The binder covered a chemically mixed surface on a NUDIX hydrolase from Actinomycetes. The site took in a glutamate-rich helix, a strand with exposed backbone, a loop presenting leucine, tryptophan and proline, and several charged loops. The binder was a 72-residue minibinder that met this surface with its strands, its loops and a helix.

Target sequence: MNDLVARLWRSIGGSVQWRLLWLSQAKFMVGVTGIVRDGDGRVLLLRHRLWPEGRQWGLPTGGAMKGETFQETVVREVREETGLKVRVGELVQLKSGYRLRVEVAYEAEFAGGTMKIDPKEILEARWFAPDDLPEGTLESHRLLIFGKAN

Starting binder sequence: MKVTAEIKKVKAANGKRAAVQLFDENGKELIAIYAFYRRGQVSFQPSVDPDPEATDEDIDLGYQLAEEAVKQ

In silico complex, binder last:
Amino acid sequence: MNDLVARLWRSIGGSVQWRLLWLSQAKFMVGVTGIVRDGDGRVLLLRHRLWPEGRQWGLPTGGAMKGETFQETVVREVREETGLKVRVGELVQLKSGYRLRVEVAYEAEFAGGTMKIDPKEILEARWFAPDDLPEGTLESHRLLIFGKAN
Amino acid sequence: MKVTAEIKKVKAANGKRAAVQLFDENGKELIAIYAFYRRGQVSFQPSVDPDPEATDEDIDLGYQLAEEAVKQ
């Protein structure tokens, strides 16, 4: 039985095999966050117009799009939100357990460009020392900036 | 459970944005969701972890409202 099934599976075209596998699999949204640091160890935070009062500050973040790597997502989000260029480094978070969502975060280094924000979306963008973050920093992003510590 | 939604929207240079907050009957925030619409694609940002008392139905409603809002 298993040998026959394997032979039947191999007899159909690769395109059909891929479609059958794809239809049977869960699809997850991926949120991608960049921890952008400058040469002085300061971190880039954005104050978002639409985020709730009291927690408007956070790291550059956005959803992955089809056809790009997660590193490319970081580069794109930082460029779109701030005009800045970055070099993406290590993956520092891969968090699951959400409902059909995965969260990833990367370290990134500031690599040039001039700050240019869209005030319809971003109220301000600033560099902060990690030990002096603004009171309204989103807690999950504060934890990313400090990394995991016991 | 009866919930109340607050919805904010903006059109930015690189696409449309929406934010949705759901609250319980006591005004406690259950979830906050931020959505983007760009090039015909909706994507979502993590905002905060949902309140432990938020149900799967509350979470689904939050995402549904955010998607609807950002496409308008």
């Amino acid at each position: 039985m298993n040998d026959l099934v394997a032979r039947l599976w191999r007899s159909i075209g690769g395109s059909v095999q891929w479609r059958l596998l794809w239809l049977s699999q869960a699809k997850f949204m991926v949120g991608v966050t960049g921890i952008v640091r400058d040469g002085d160890g300061r971190v880039l935070l954005l104050r978002h117009r639409l985020w709730p009062e009291g927690r408007q500050w956070g790291l550059p973040t956005g959803g992955a799009m089809k056809g790009e790597t997660f590193q490319e997502t970081v580069v794109r989000e930082v460029r779109e939100e701030t005009g800045l260029k970055v070099r993406v480094g290590e993956l520092v978070q891969l968090k699951s357990g959400y409902r059909l969502r995965v969260e990833v975060a990367y370290e990134a280094e500031f690599a040039g460009g001039t700050m240019k924000i869209d005030p319809k979306e971003i109220l301000e963008a600033r560099w902060f020392a990690p030990d002096d973050l603004p009171e309204g920093t989103l807690e999950s992003h504060r934890l990313l900036i400090f990394g995991k510590a016991n | 459970m009866k919930v109340t939604a607050e919805i904010k929207k903006v059109k930015a240079a690189n696409g449309k944005r929406a934010a949705v907050q759901l609250f319980d009957e006591n005004g406690k925030e259950l979830i906050a969701i931020y959505a983007f619409y760009r090039r015909g694609q909706v994507s979502f940002q993590p905002s905060v972890d949902p309140d432990p008392e938020a149900t799967d139905e509350d979470i689904d409603l939050g995402y549904q409202l955010a998607e609807e809002a950002v496409k308008q």

Each step made substitutions in the parent, meaning the best design up to that point, so substituted residues always belong to the binder. All structures and binding effects were computed, and would need experiments to confirm them.

## Step 1: K8Q + D56V

With K8Q + D56V in the binder, the complex was predicted to be less stable. In the parent, K8 on the first strand only grazed target L50, while D56 in the helix had a backbone hydrogen bond with target R99. The variant could not be placed on the target with confidence, so there were no new contacts to explain the loss. The starting design remained the parent.

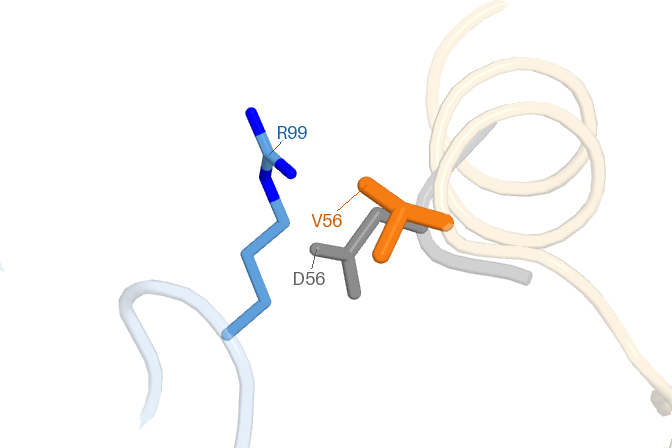
D56V beside target R99, with the old side chain in gray, the new one in orange and target residues in blue. Here and below, any dashes link polar atoms that lie close in one sampled model; only those that persist from model to model count as bonds in the text.

## Step 2: F36K

For F36K, the predicted consequence was a large improvement in binding. On the third strand, F36 had rested against target G62. The lysine formed salt bridges with target E77 and E81 and a hydrogen bond to the backbone of target T61. A long side chain ending in a positive charge probably suited this acidic spot, whose carboxylates a phenyl ring could not satisfy. Binder Y34 also gained a hydrogen bond to target E121, and binder N14 one to the backbone of target E80. This variant became the parent.

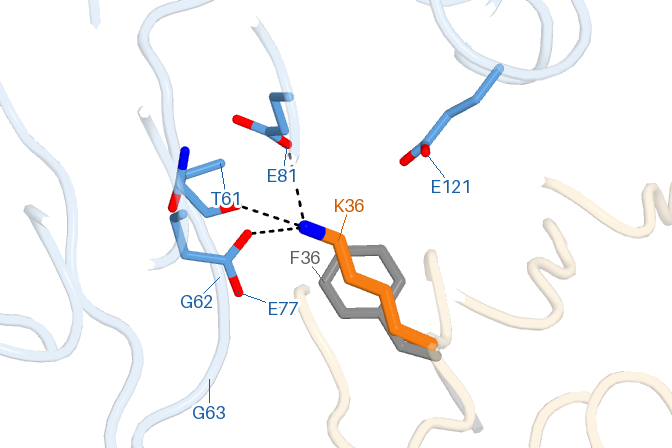
F36K among target T61, G62, E77 and E81.

## Step 3: N14Y

In comparison to the parent, the binder carrying N14Y showed essentially no change in computed affinity. The tyrosine kept this loop against target E80 but gave up the asparagine's hydrogen bond to that residue's backbone. Binder Q41 gained a bond to the backbone of target A64, perhaps offsetting the loss. The parent was kept.

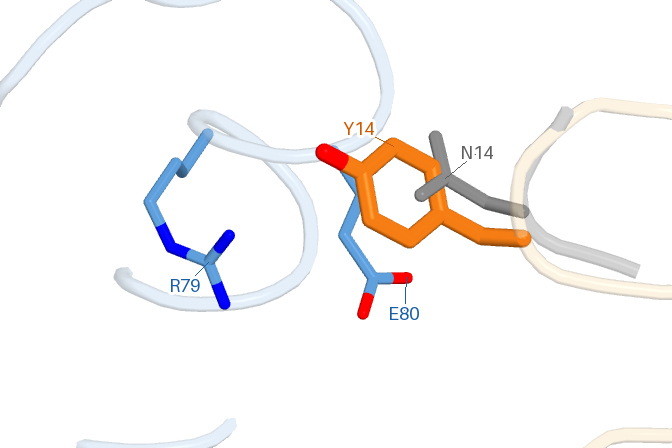
N14Y next to target R79 and E80.

## Step 4: A19Y + I59W

Versus the parent, the A19Y + I59W variant was predicted to be about an equally good binder. A19 had touched target L50, whereas the tyrosine also reached target W51 and P52 and hydrogen-bonded to target R55. W59 lay against target R99, as the isoleucine had. The added contacts may have been cancelled by losses elsewhere, including binder Q21 against target P52 and binder V48 against target R55. Neither substitution was carried forward.

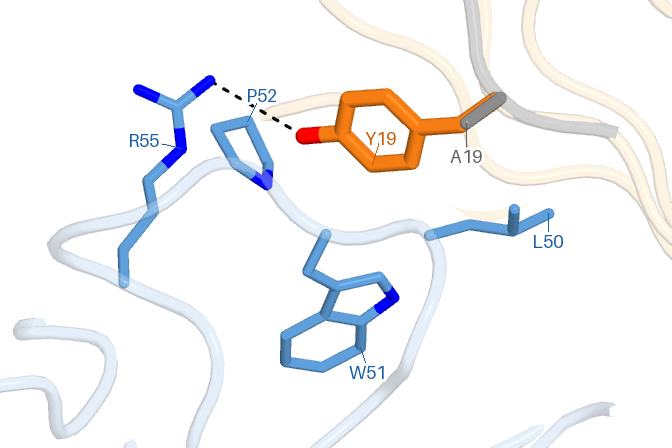
A19Y with target L50, W51, P52 and R55.

## Step 5: V10Q

In the presence of V10Q, modelled binding appeared diminished. The glutamine retained the valine's contact with target L50 and added target K120, but binder N14 lost its hold on target E80. A compact nonpolar side chain may be a better neighbor for leucine than a flexible polar one. V10 stayed.

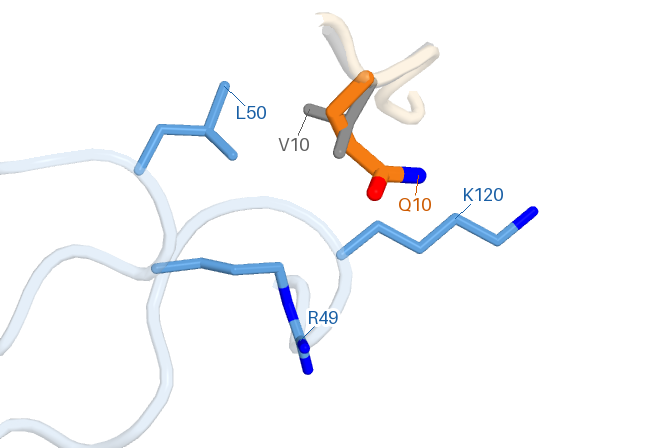
V10Q near target R49, L50 and K120.

## Step 6: K8Y + Q45N

The K8Y + Q45N variant showed reduced predicted binding. Y8 still touched target L50 but lacked the lysine's hydrogen bond to its backbone. N45 remained against target T61 and gained a hydrogen bond to it. The bond lost at position 8 was a plausible cause, although the pair did not separate the two substitutions. The parent was unchanged.

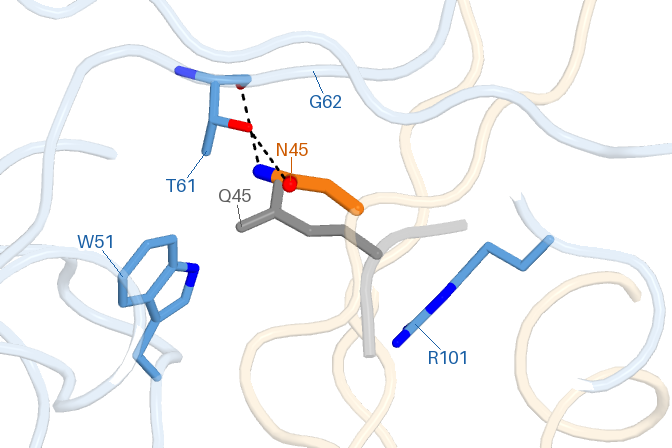
Q45N with target W51, T61, G62 and R101.

## Step 7: Q45S + I59Y

Once the binder acquired Q45S + I59Y, the complex was predicted to be about as stable as before. Position 45 exchanged contact with target T61 for a backbone hydrogen bond with target R101, and position 59 moved from target R99 to target Y98. Binder P46 also changed partners, and binder D56 lost its salt bridge with target R99. Gains and losses seemed to balance, and the parent stood.

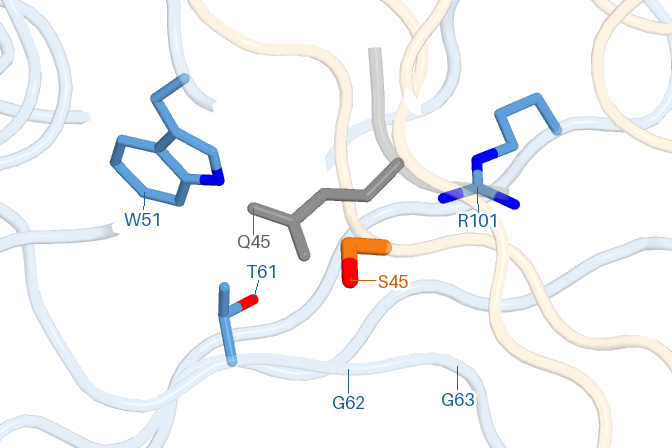
Q45S among target W51, T61, G62, G63 and R101.

## Step 8: K11D + A13E

For K11D + A13E, the computed result was that binding held. Position 11 only brushed target K120, whichever charge it carried. E13 brought a negative charge near target D118 but preserved the alanine's backbone hydrogen bond with it. That bond needs no particular side chain, which may explain the tolerance. The pair was not adopted.

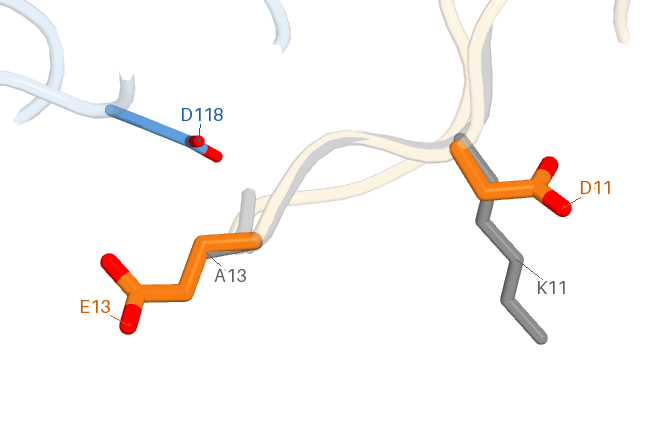
A13E and K11D with target D118.

## Step 9: N14E + R17K

Compared with the parent, the binder carrying N14E + R17K showed a large loss of predicted affinity. E14 placed a carboxylate beside target E80, where the asparagine had offered a hydrogen bond. K17 kept the arginine's salt bridge with target E121 and added one with target E81. However, the hydrogen bonds from binder Y34 to target E121 and from binder K36 to target T61 disappeared. Charge repulsion and a disturbed polar network could both have contributed, and the parent was retained.

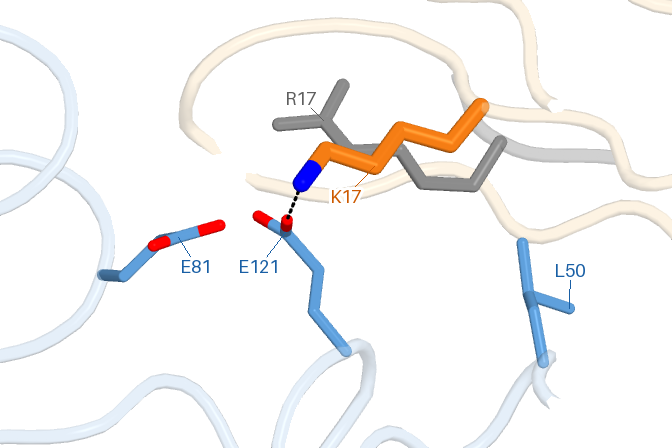
R17K beside target L50, E81 and E121.

## Step 10: D56L + Y63F

Against the parent, the D56L + Y63F variant was expected to be the weaker binder. L56 hardly reached target R99, with which the aspartate had formed a salt bridge. F63 kept the tyrosine's contact with target M29 and added target Y98. As in step 1, a nonpolar residue at 56 accompanied a loss, suggesting that the charge mattered, though neither step tested it alone. Both substitutions were dropped.

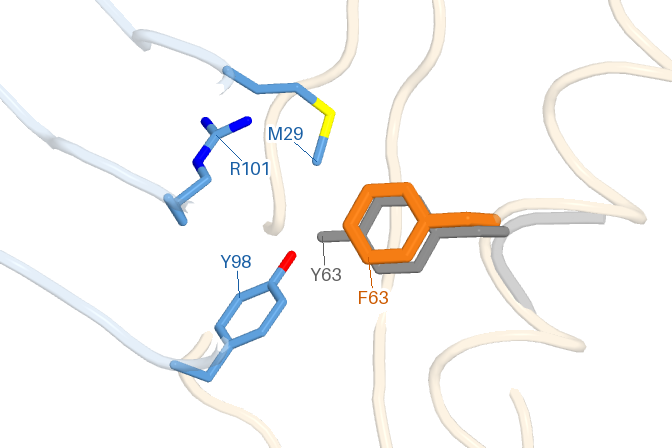
Y63F with target M29, Y98 and R101.

## Step 11: K36L

With K36L present, modelled binding appeared greatly diminished. The leucine leaned on target M65 but could replace neither the salt bridges with target E77 and E81 nor the hydrogen bond to target T61. Binder Y34 also lost its bond to target E121. Both phenylalanine and leucine had now fared far worse than lysine, implying that this site rewarded charge and hydrogen bonding over nonpolar bulk. K36 stayed.

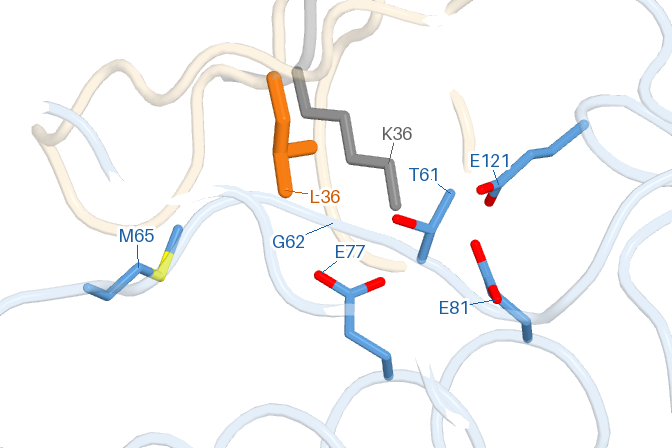
K36L among target T61, M65, E77 and E81.

## Step 12: R17S + R38K

The R17S + R38K variant showed sharply reduced predicted binding. S17 made a hydrogen bond to target E121 in place of the arginine's salt bridge and close packing. K38 still paired with target E80, but no longer lay against target M65 and sat near the positive charge of target R76. Binder Y34 and K36 lost the same hydrogen bonds as in step 9, hinting that R17 helped organize this region, although it was never changed alone. The parent was kept.

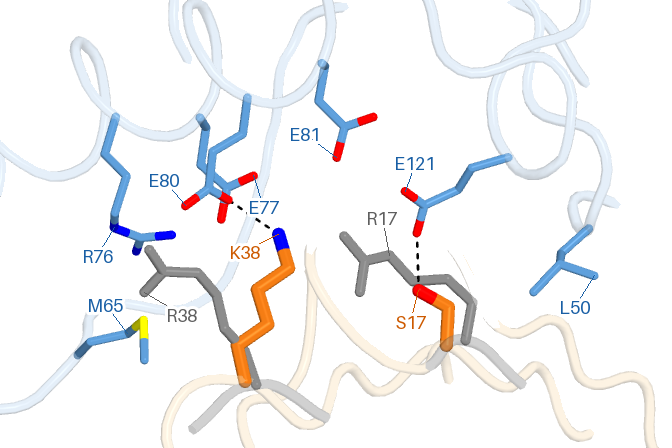
R38K and R17S with target M65, R76, E80 and E121.

## Step 13: N14Y + S47L

When the binder acquired N14Y + S47L, the complex was predicted to be more stable. The small loop residue S47 had only skimmed target R55, L138 and S140, whereas the leucine settled against target W51 and L138. Y14 again touched target E80 without a hydrogen bond, and binder Q41 gained bonds to the backbone of target A64 and K66. Since N14Y alone had been neutral on the same parent, the gain probably came from leucine covering nonpolar surface. Both substitutions passed into the new parent.

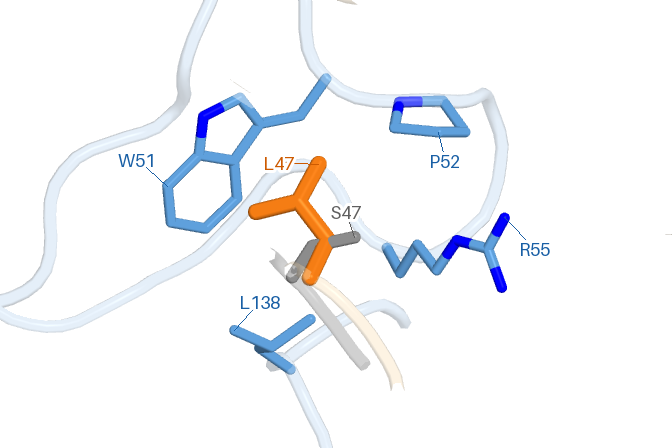
S47L beside target W51, P52, R55 and L138.

## Step 14: L47Y + I59Y

For L47Y + I59Y, the prediction was that binding worsened. Y47 kept the leucine's contacts with target W51 and L138 and added target P52, while position 59 stayed against target R99. Binder Y34 lost touch with target H48, and binder Q45 with target W51. I59Y had been part of a neutral pair in step 7, so the bulkier ring at 47 was the likelier cause, though unproven. The parent stood.

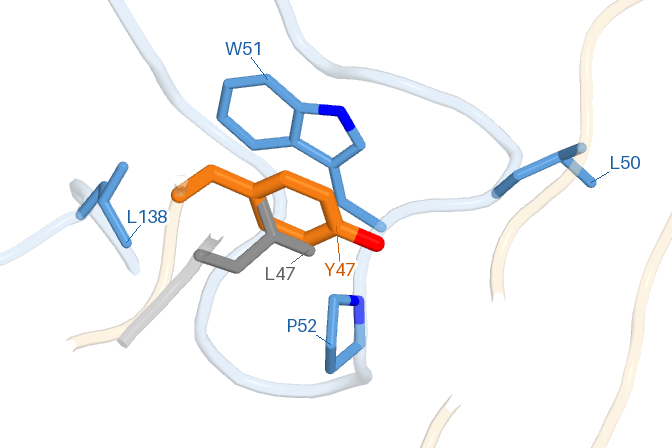
L47Y with target L50, W51, P52 and L138.

## Step 15: F44W

In comparison to the parent, the binder carrying F44W showed little change in predicted affinity. Either ring lay against target M29, and the backbone hydrogen bond with target R101 persisted. The tryptophan added packing with that arginine, while binder Q45 lost contact with target W51. The site apparently accepted a larger aromatic without rewarding it, and F44 was retained.

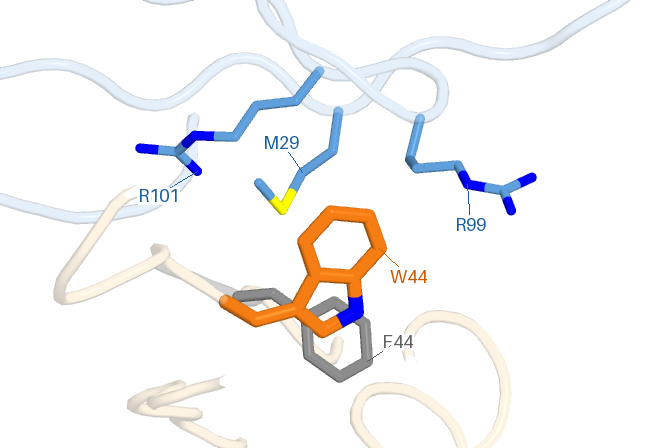
F44W near target M29, R99 and R101.

## Step 16: Y14R

Versus the parent, the Y14R variant was computed to bind about equally well. The arginine stayed against target E80, hydrogen-bonded to its backbone and formed a salt bridge with target E121. These favorable-looking additions did not explain the flat result. Y14 remained in the parent.

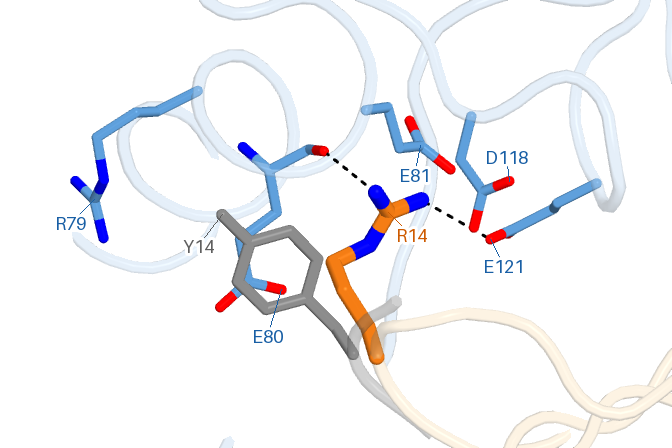
Y14R among target E80, E81, D118 and E121.

## Step 17: R38D + V48D

In the presence of R38D + V48D, modelled binding appeared enhanced. V48 had scarcely met target R55. D48 nestled against target L138 and S140, with hydrogen bonds to the backbone of target E139 and S140 and to the serine's side chain. Aspartate is well suited to accepting bonds from the free backbone amides at the start of a helix, which may be what it did here.

At position 38, the arginine had touched target M65, R76 and E80, pairing with the glutamate but sitting close to the like charge of R76. D38 gave all this up and lay near the negative charges of target E77 and E80. The contacts therefore pointed to D48 as the source of the gain, but no variant isolated it. The double variant became the parent.

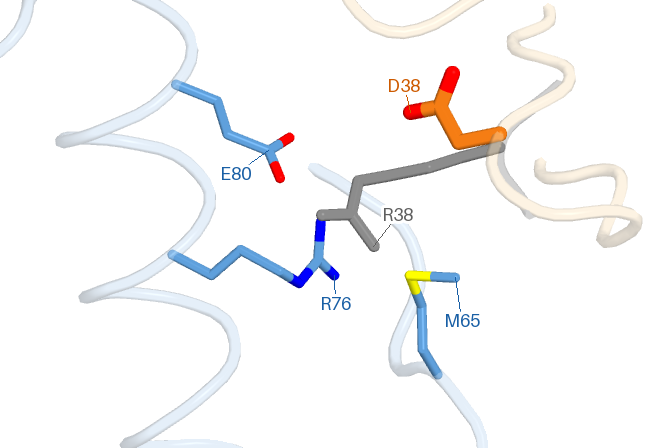
R38D beside target M65, R76 and E80.

## Step 18: Q41F + L47N

The Q41F + L47N variant showed reduced computed binding. F41 stayed against target M65 but lost the glutamine's hydrogen bonds to the backbone of target A64 and K66. N47 kept contact with target W51 and P52 and gained a backbone hydrogen bond with target R55, but let go of target L138. Either the lost polar bonds or the lost nonpolar contact could have been responsible. The parent was unchanged.

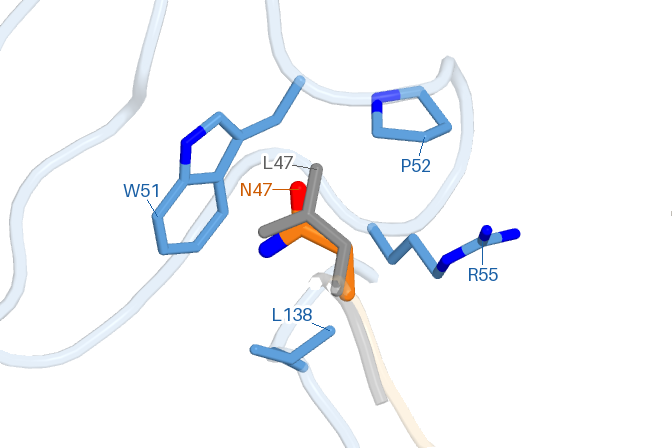
L47N with target W51, P52, R55 and L138.

## Step 19: Y34M

With Y34M in the binder, the complex was predicted to be less stable. The tyrosine had lain against target H48, L50 and W51 while hydrogen-bonding to target E121. Methionine kept only the leucine and tryptophan contacts, and new polar interactions from binder Q45 and D48 evidently did not compensate. The position seemed to benefit from a ring that also carried a hydroxyl, and Y34 stayed.

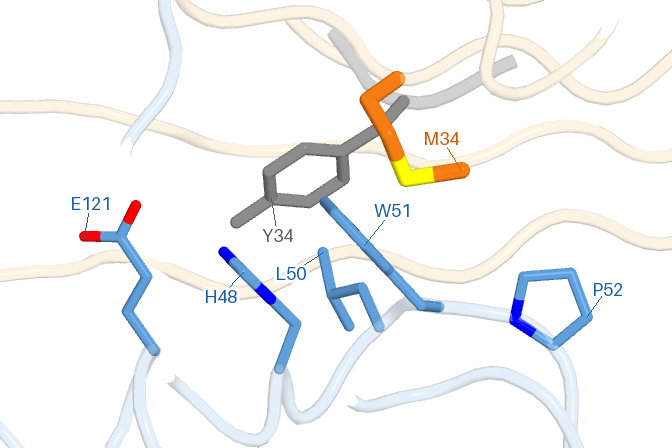
Y34M among target H48, L50, W51, P52 and E121.

## The best design and the target's preferences

The best design was the one from step 17, which differed from the start by N14Y + F36K + R38D + S47L + V48D. It was predicted to bind far better than the starting design, and its interface was modelled with confidence.

Final binder sequence: MKVTAEIKKVKAAYGKRAAVQLFDENGKELIAIYAKYDRGQVSFQPLDDPDPEATDEDIDLGYQLAEEAVKQ

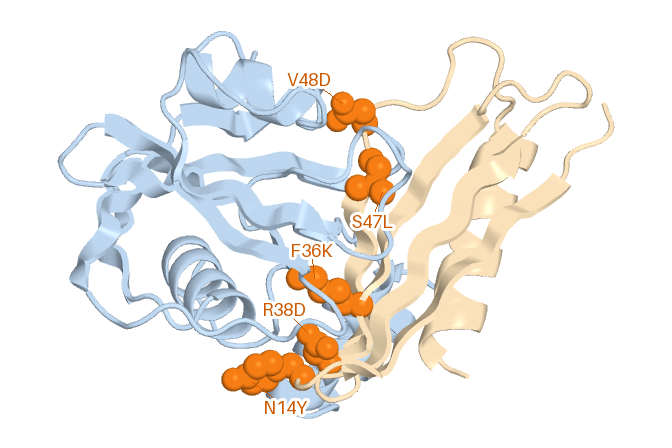
The whole final complex, with the target in pale blue, the binder in pale orange and side chains that differ from the start as orange spheres.

Most clearly, the predictions favored a lysine at binder position 36, facing target E77, E81 and the backbone of T61. They also favored a tyrosine at 34, linking the target's W51 region to its E121, and probably an arginine at 17 paired with that same glutamate. Nonpolar target surface was best met by modest aliphatic side chains, with binder V10 on target L50 and binder L47 on target W51 and L138.

Evidence from paired substitutions was less certain. It supported an aspartate at binder position 48 for the backbone of target E139 and S140, another at 56 for target R99, and side chains at 8 and 41 able to hydrogen-bond to the target's backbone. Binder position 14 accepted asparagine, tyrosine or arginine, and position 44 either phenylalanine or tryptophan. Binder D38 was carried along with no separate evidence of benefit.

The predictions argued against nonpolar residues at binder position 36, methionine at 34 and glutamine at 10. More tentatively, they disfavored an acid at 14, replacing R17, nonpolar residues at 56, and tyrosine or asparagine at 47. Larger aromatic side chains at 19, 44 and 59 brought no predicted gain in the variants tried, even where they added contacts.